Researcher: The target is sirohydrochlorin cobaltochelatase from Thermosipho, possibly just one domain of it, and the binder is a 94-residue minibinder.

Target sequence: MKGILLVAHGSRVQETKEIAYRYFEDLRKKYKNCKLGFMEFNEPSIENAVKEFLKEKVEEIVVLPLFLFEGIHIKKDIPEILEKYPIKFKILKPILYDKRVSGILFERIEKGEIY

Starting binder sequence: NSSEEILAIKAEIFSLIFFIEDLIRAFMPDGEEVKSQLNQIEEAAMGGNVTPDQVEELRDLVTSYAEDNGISPEDVEELYDLIDQLIAAVEALQ

In silico complex, binder last:
């Protein structure tokens, strides 16, 4: 059995946490056995999500980073947490470059949506 | 195989630890010694050196807490069962 772990960086800014939950709710509509984990500042932590997967007898965690870029903390921090536990994992690519993201940027310019 | 069997036993140990933690929080929220011993067991399991004696000590602390607080064995029967399973799993890893 596989578990999907959506990883967000976390933030002290409440709106940022709420955005992560919105993506998580969309993910749960399409995929079973999903959990959300934050790297910093927010609950649940990545570690708490791993503990829940272990209680459920999940055999492999598929990590989905909710990031636009790879960071050195992501490449180090996520593996270091997961390697503490006797559970297999793989880390999917973050968003990185995708022309659909470029389309969102163009739309912001064209519509003049001001922060 | 032997490698996958060891991984499965270790996964079972952590699963049992986390279920025991849930029950301790629910039934023994002020049990400082019980919580401290469980934390030591978790740390030892992460380091690959958890022992049956450590889990036996947890069982003793749970029993002492239950007696001191008037908790009947029937009310925490699942907790004792999980601790006994953890002892067996740790023994299997030895």
């Amino acid at each position: 059995m596989k578990g999907i772990l959506l990883v967000a960086h976390g933030s002290r800014v409440q709106e940022t946490k709420e955005i992560a939950y919105r993506y998580f709710e969309d993910l749960r509509k399409k995929y079973k056995n999903c959990k959300l984990g934050f790297m910093e500042f927010n609950e649940p932590s990545i570690e708490n999500a791993v503990k829940e997967f272990l209680k459920e007898k999940v055999e492999e965690i598929v990590v989905l980073p909710l990031f636009l870029f790879e960071g050195i903390h992501i490449k180090k921090d996520i593996p270091e947490i997961l390697e503490k536990y006797p559970i297999k994992f793989k880390i999917l690519k973050p968003i990185l470059y995708d022309k659909r993201v470029s389309g969102i940027l163009f739309e912001r310019i064209e519509k003049g949506e001001i922060y | 195989n032997s490698s996958e069997e060891i991984l499965a036993i270790k996964a079972e140990i952590f699963s049992l630890i986390f279920f025991i933690e849930d029950l301790i929080r629910a039934f023994m929220p002020d049990g400082e010694e019980v919580k401290s011993q469980l934390n030591q067991i978790e740390e030892a399991a992460m380091g690959g050196n958890v022992t049956p004696d450590q889990v036996e000590e947890l069982r003793d602390l749970v029993t002492s807490y239950a007696e001191d607080n008037g908790i009947s064995p029937e009310d925490v029967e699942e907790l004792y069962d999980l601790i006994d399973q953890l002892i067996a799993a740790v023994e299997a890893l030895q």

How does this design sit on the target?

Modeller: Mostly along its first helix. The binder's Phe18 lies against the target's Lys51, Leu54, Lys55 and Tyr85, and Phe19 also touches Lys55. Binder residues Leu7, Lys10 and Phe14 gather around the target's loop residue Pro86, while Met46, from the second helix, meets Tyr85. The binder's Glu12, Asp22 and Glu42 form salt bridges with target Lys57, Lys55 and Lys51, respectively. All structures and effects on binding here are computed, from a prediction model's assessment of the interface, rather than measured.

Researcher: With that design as the baseline, what does arginine in place of the binder's Leu7 do?

Modeller: The modelled interaction is about the same. Leucine rests against the target's Pro86 and Lys88, whereas arginine gives up that packing and brings a positive charge near Lys88. That sounds costly, but the calculation shows little penalty. The baseline keeps leucine.

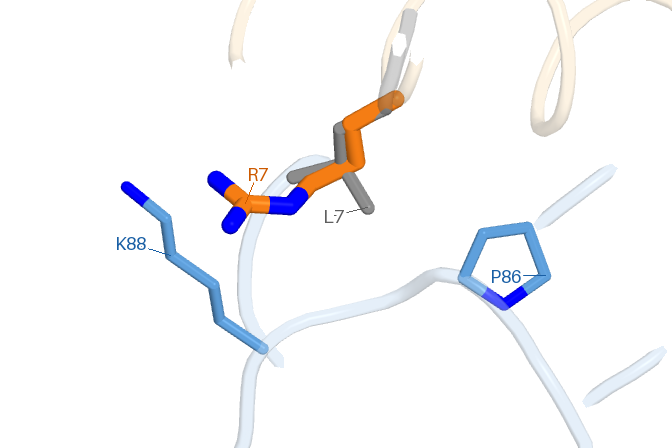
Arginine in place of binder Leu7 near target Pro86 and Lys88, with the old side chain gray, the new one orange and target residues blue. Dashes in these pictures mark polar contacts in a single prediction; the discussion ignores those that don't recur across predictions.

Researcher: What about leucine in place of Tyr80, on the binder's fourth helix?

Modeller: The calculation is indifferent to it. Neither side chain makes lasting contact with the target, so the substitution has little to act on at the interface. Tyrosine stays.

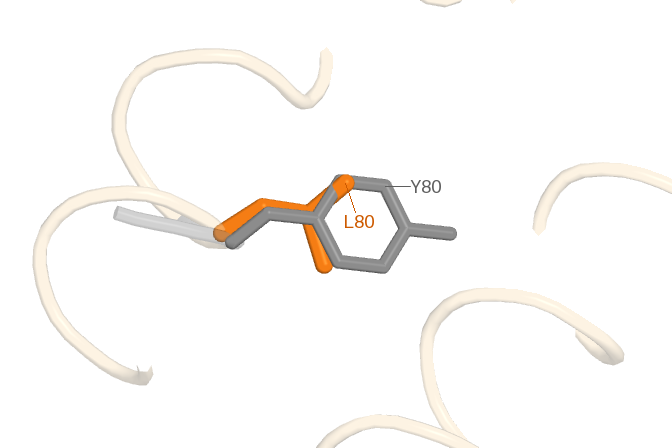
Leucine in place of binder Tyr80, with no target residue close enough to draw.

Researcher: And glutamine in place of the binder's Phe18?

Modeller: That mutant is strongly disfavored by the calculation. The phenylalanine ring covers the target's Leu54 and Tyr85 along with Lys51 and Lys55, whose long carbon stems also offer nonpolar surface. With glutamine, the binder can no longer be placed reliably. A smaller, polar side chain probably cannot cover that patch, so Phe18 remains.

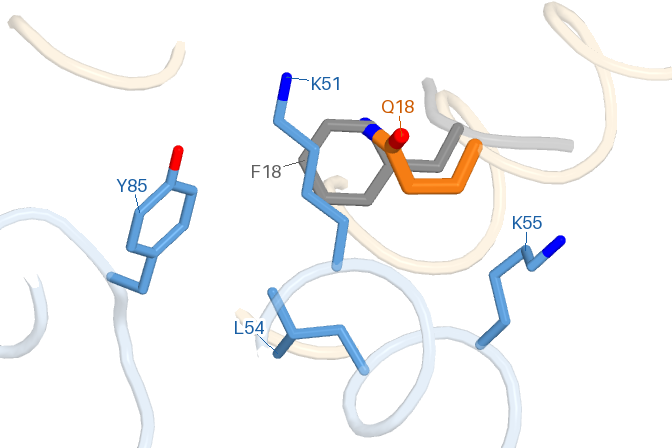
Glutamine in place of binder Phe18, beside target Lys51, Leu54, Lys55 and Tyr85.

Researcher: How does glutamate in place of the binder's Asp22 fare?

Modeller: The modelled interaction gets much weaker. Aspartate pairs with the target's Lys55, but the mutant has no trustworthy bound arrangement. Glutamate keeps the charge and adds just one methylene group, which suggests that reach and geometry matter here. The baseline retains aspartate.

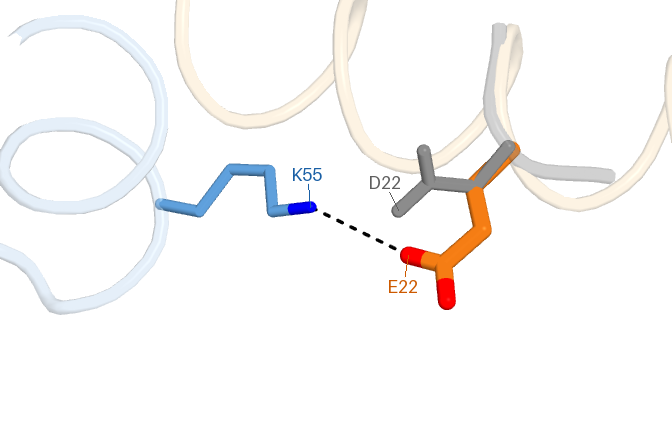
Glutamate in place of binder Asp22, beside target Lys55.

Researcher: Suppose the binder has glutamate in place of Phe18.

Modeller: The calculation disfavors it heavily, and the substitution is dropped. An acid might seem suited to the target's Lys51 and Lys55, yet the ring's packing gives way to an uncertain placement of the whole binder. As with glutamine, the likely trouble is the loss of a broad nonpolar surface.

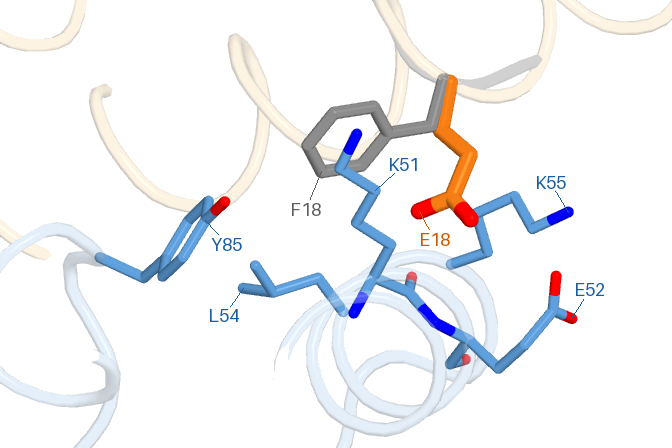
Glutamate in place of binder Phe18, laid onto the earlier design's pose, with target Lys51, Glu52, Leu54, Lys55 and Tyr85.

Researcher: What happens with leucine in place of the binder's Ala11?

Modeller: The predicted interaction hardly changes. Alanine only grazes the target's Leu54 and Pro86, while leucine settles against Pro86. Elsewhere, the binder's Asp22 ends up near the target's similarly charged Glu52, which may offset the added packing. Alanine stays in the baseline.

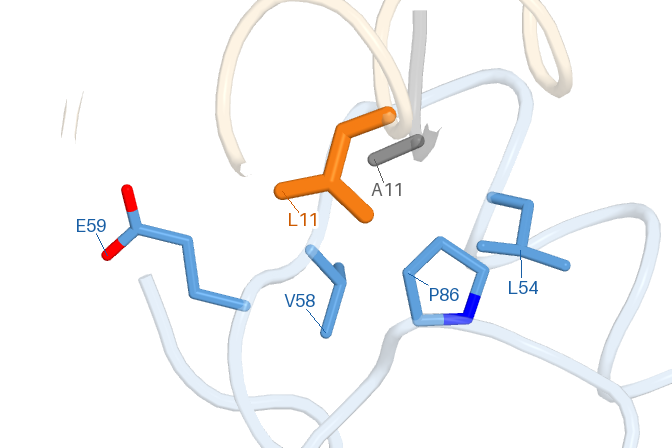
Leucine in place of binder Ala11, with target Leu54, Val58, Glu59 and Pro86.

Researcher: And tyrosine in place of the binder's Asp22?

Modeller: This one is strongly disfavored by the calculation, so it is not kept. Tyrosine cannot make aspartate's salt bridge to the target's Lys55, and no dependable complex emerges. Taken with the glutamate mutant, this suggests that the position suits a short acid and copes poorly with longer side chains.

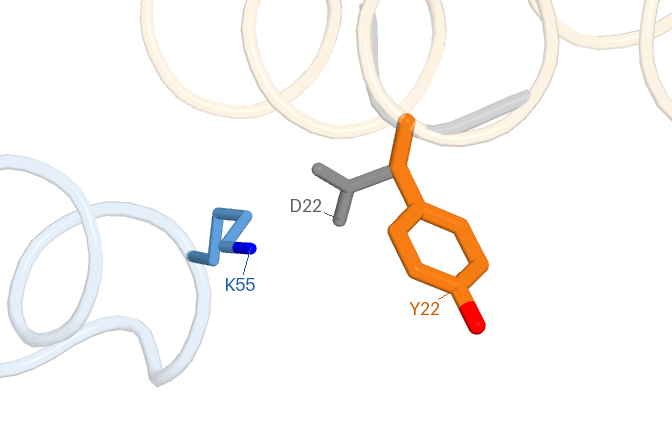
Tyrosine in place of binder Asp22, laid onto the earlier design's pose, beside target Lys55.

Researcher: What does threonine in place of the binder's Phe18 give?

Modeller: A far weaker modelled interaction. Threonine is short and partly polar, with little chance of spanning the target's Leu54, Tyr85 and neighboring lysines as the ring does, and the binder's position again becomes uncertain. Each replacement so far removes a large hydrophobic group, the probable common cause. Phenylalanine stays.

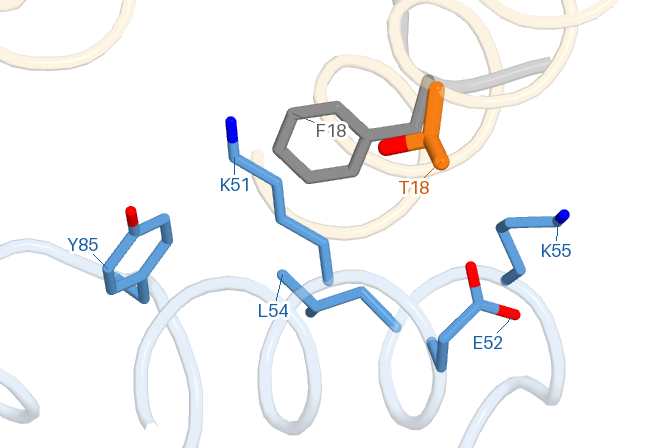
Threonine in place of binder Phe18, with target Lys51, Glu52, Leu54, Lys55 and Tyr85.

Researcher: Near the start of the binder's first helix, how about glutamine in place of Glu4?

Modeller: The calculation has no real preference. Glutamate only brushes the target's Lys88, and glutamine makes no persistent contact, so removing the charge seems to sacrifice little in this design. The baseline keeps glutamate.

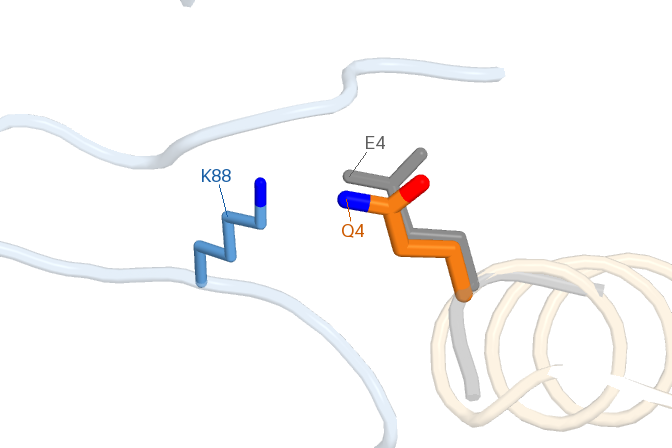
Glutamine in place of binder Glu4, near target Lys88.

Researcher: What about glutamine in place of the binder's Phe19?

Modeller: The modelled interaction gets stronger, and this mutant becomes the baseline. Both side chains lie against the target's Lys55, so the contacts alone do not explain the gain. A polar amide may simply be more comfortable than an aromatic ring beside a charged lysine.

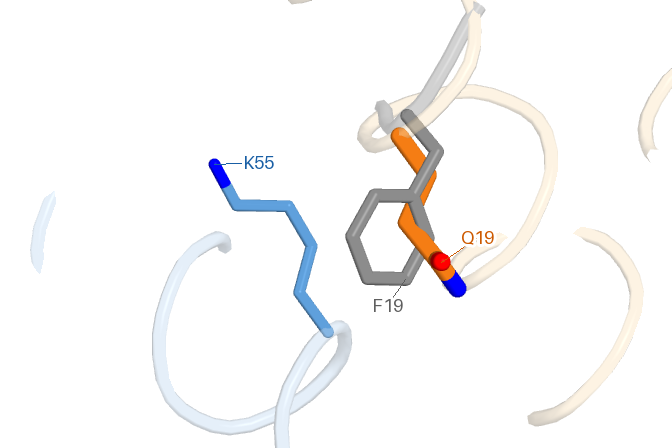
Glutamine in place of binder Phe19, beside target Lys55.

Researcher: On that baseline, what if the binder has arginine in place of Leu7 and glutamate in place of Gln85?

Modeller: Together they leave the predicted interaction essentially level. Arginine again trades leucine's packing on the target's Pro86 and Lys88 for a positive charge near Lys88. Binder position 85, on the fourth helix, has no sustained target contact with either side chain. Neither substitution is carried forward.

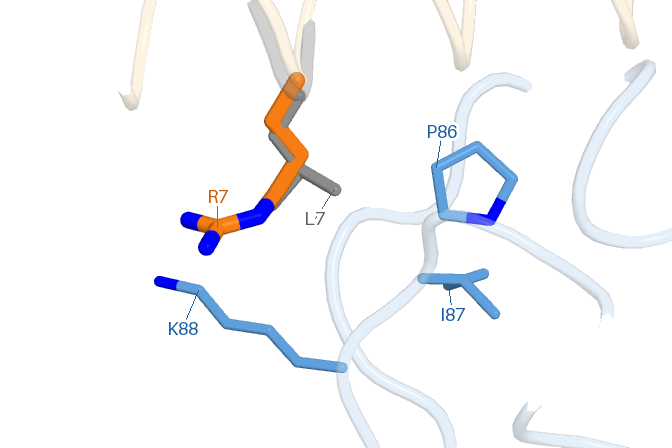
Arginine in place of binder Leu7, with target Pro86, Ile87 and Lys88.

Researcher: How does the binder do with isoleucine in place of Ala11 and isoleucine in place of Met46?

Modeller: The pair is favored by the calculation, and both enter the baseline. Where alanine hardly reaches the target, Ile11 nestles against its Lys57, Glu59 and Pro86. Ile46 keeps methionine's contact with target Tyr85 and adds Lys84. The binder's Phe14 now meets target Leu54 and its Ser15 meets Lys55, although its Leu7 loses touch with Lys88. Fuller packing is a plausible explanation, but the credit cannot be assigned to either substitution alone.

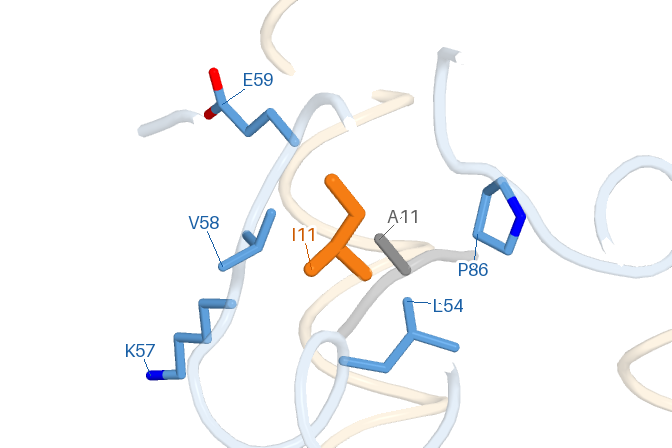
Isoleucine in place of binder Ala11, with target Leu54, Lys57, Val58, Glu59 and Pro86.

Researcher: With those isoleucines present, what does arginine in place of the binder's Leu7 do?

Modeller: Here the modelled interaction gets stronger, so arginine joins the baseline. Leucine touches only the target's Pro86 in this setting. Arginine lies along both Pro86 and Lys88 and hydrogen-bonds to the Pro86 backbone, and the binder's Glu4 gains a salt bridge to Lys88. These additions apparently outweigh the like charges of arginine and lysine. Since the same substitution makes no difference in the earlier designs, the isoleucines may seat the helix so that arginine can reach its partners.

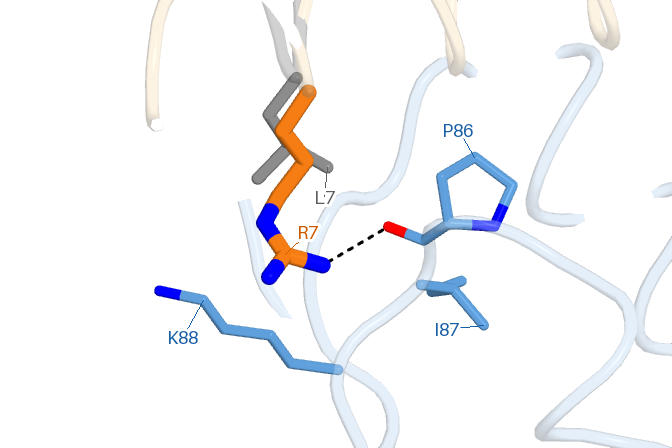
Arginine in place of binder Leu7, shown with target Pro86, Ile87 and Lys88.

Researcher: And tryptophan in place of the binder's Ile11?

Modeller: The calculation disfavors that by a wide margin. Isoleucine fits against the target's Lys57, Glu59 and Pro86, whereas the tryptophan mutant yields no convincing placement. Its rigid double ring is probably too bulky for the space between those loop residues. Isoleucine is retained.

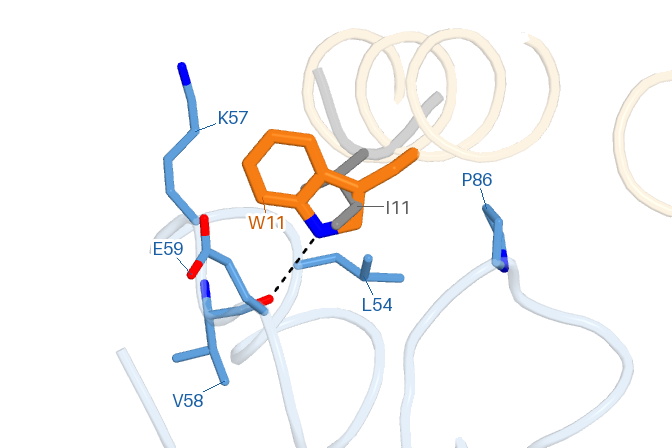
Tryptophan in place of binder Ile11, with target Leu54, Lys57, Val58, Glu59 and Pro86.

Researcher: What about lysine in place of Arg25 together with serine in place of Thr63, both on the binder?

Modeller: The modelled interaction stays much as it is. These are conservative substitutions on the first and third helices, and neither position holds a contact with the target before or after. The baseline is unchanged.

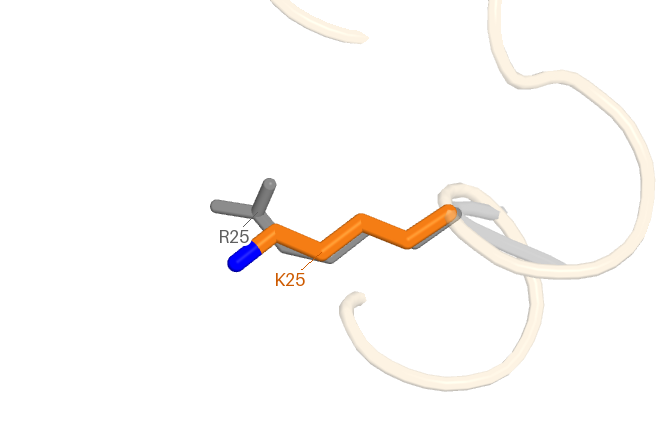
Lysine in place of binder Arg25, with no target residue near enough to draw.

Researcher: How does threonine in place of the binder's Ile11 fare?

Modeller: The modelled interaction gets much weaker, and isoleucine stays. Threonine makes a hydrogen bond to the backbone of the target's Pro86 but loses the packing against Lys57, Glu59 and Pro86. The binder's Arg7 also loses its own bond to that backbone and its packing on target Lys88, and the salt bridge from binder Glu4 disappears. Isoleucine's nonpolar bulk seems to support this neighboring network.

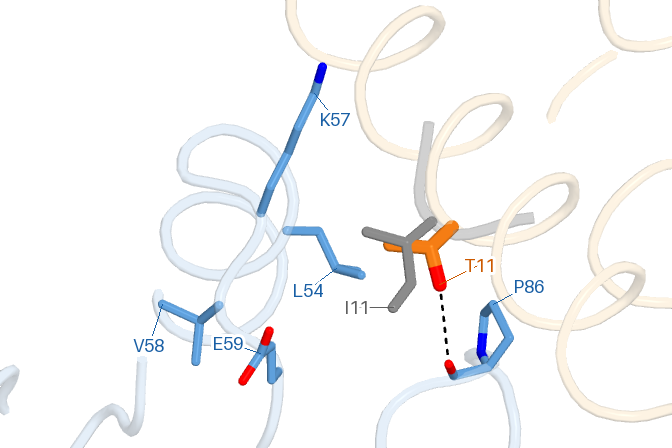
Threonine in place of binder Ile11, with target Leu54, Lys57, Val58, Glu59 and Pro86.

Researcher: Which design comes out best overall?

Modeller: The one with arginine in place of Leu7, isoleucine in place of Ala11, glutamine in place of Phe19 and isoleucine in place of Met46. The calculation favors it greatly over the start and predicts its interface with confidence.

Final binder sequence: NSSEEIRAIKIEIFSLIFQIEDLIRAFMPDGEEVKSQLNQIEEAAIGGNVTPDQVEELRDLVTSYAEDNGISPEDVEELYDLIDQLIAAVEALQ

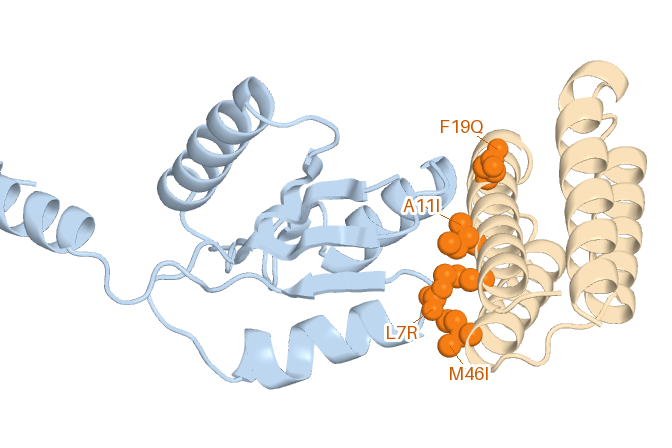
The final complex, with the target pale blue, the binder pale orange and the side chains that differ from the start as orange spheres.

Researcher: So what does this target want from a binder?

Modeller: The predictions favor a helix that covers the target's Leu54, Tyr85 and Pro86 with nonpolar groups and meets the surrounding lysines with acids. On the binder, that means the large ring of Phe18, accompanied by Phe14, and a medium-sized hydrophobic residue, isoleucine, at position 11. The short acid Asp22 pairs with target Lys55, while binder Glu4, Glu12 and Glu42 pair with target Lys88, Lys57 and Lys51.

Glutamine is preferred to phenylalanine at binder position 19. Arginine at 7 is favored only once Ile11 and Ile46 are present, with Ile46 resting on target Lys84 in the final model. The binder's Ser15 also hydrogen-bonds to the target backbone at Leu54 and Lys55, though its contribution is untested.

The predictions argue against smaller polar residues at binder position 18, longer side chains at 22, and either a very bulky ring or a small polar group at 11. The substitutions tried away from the interface offer no computed gain.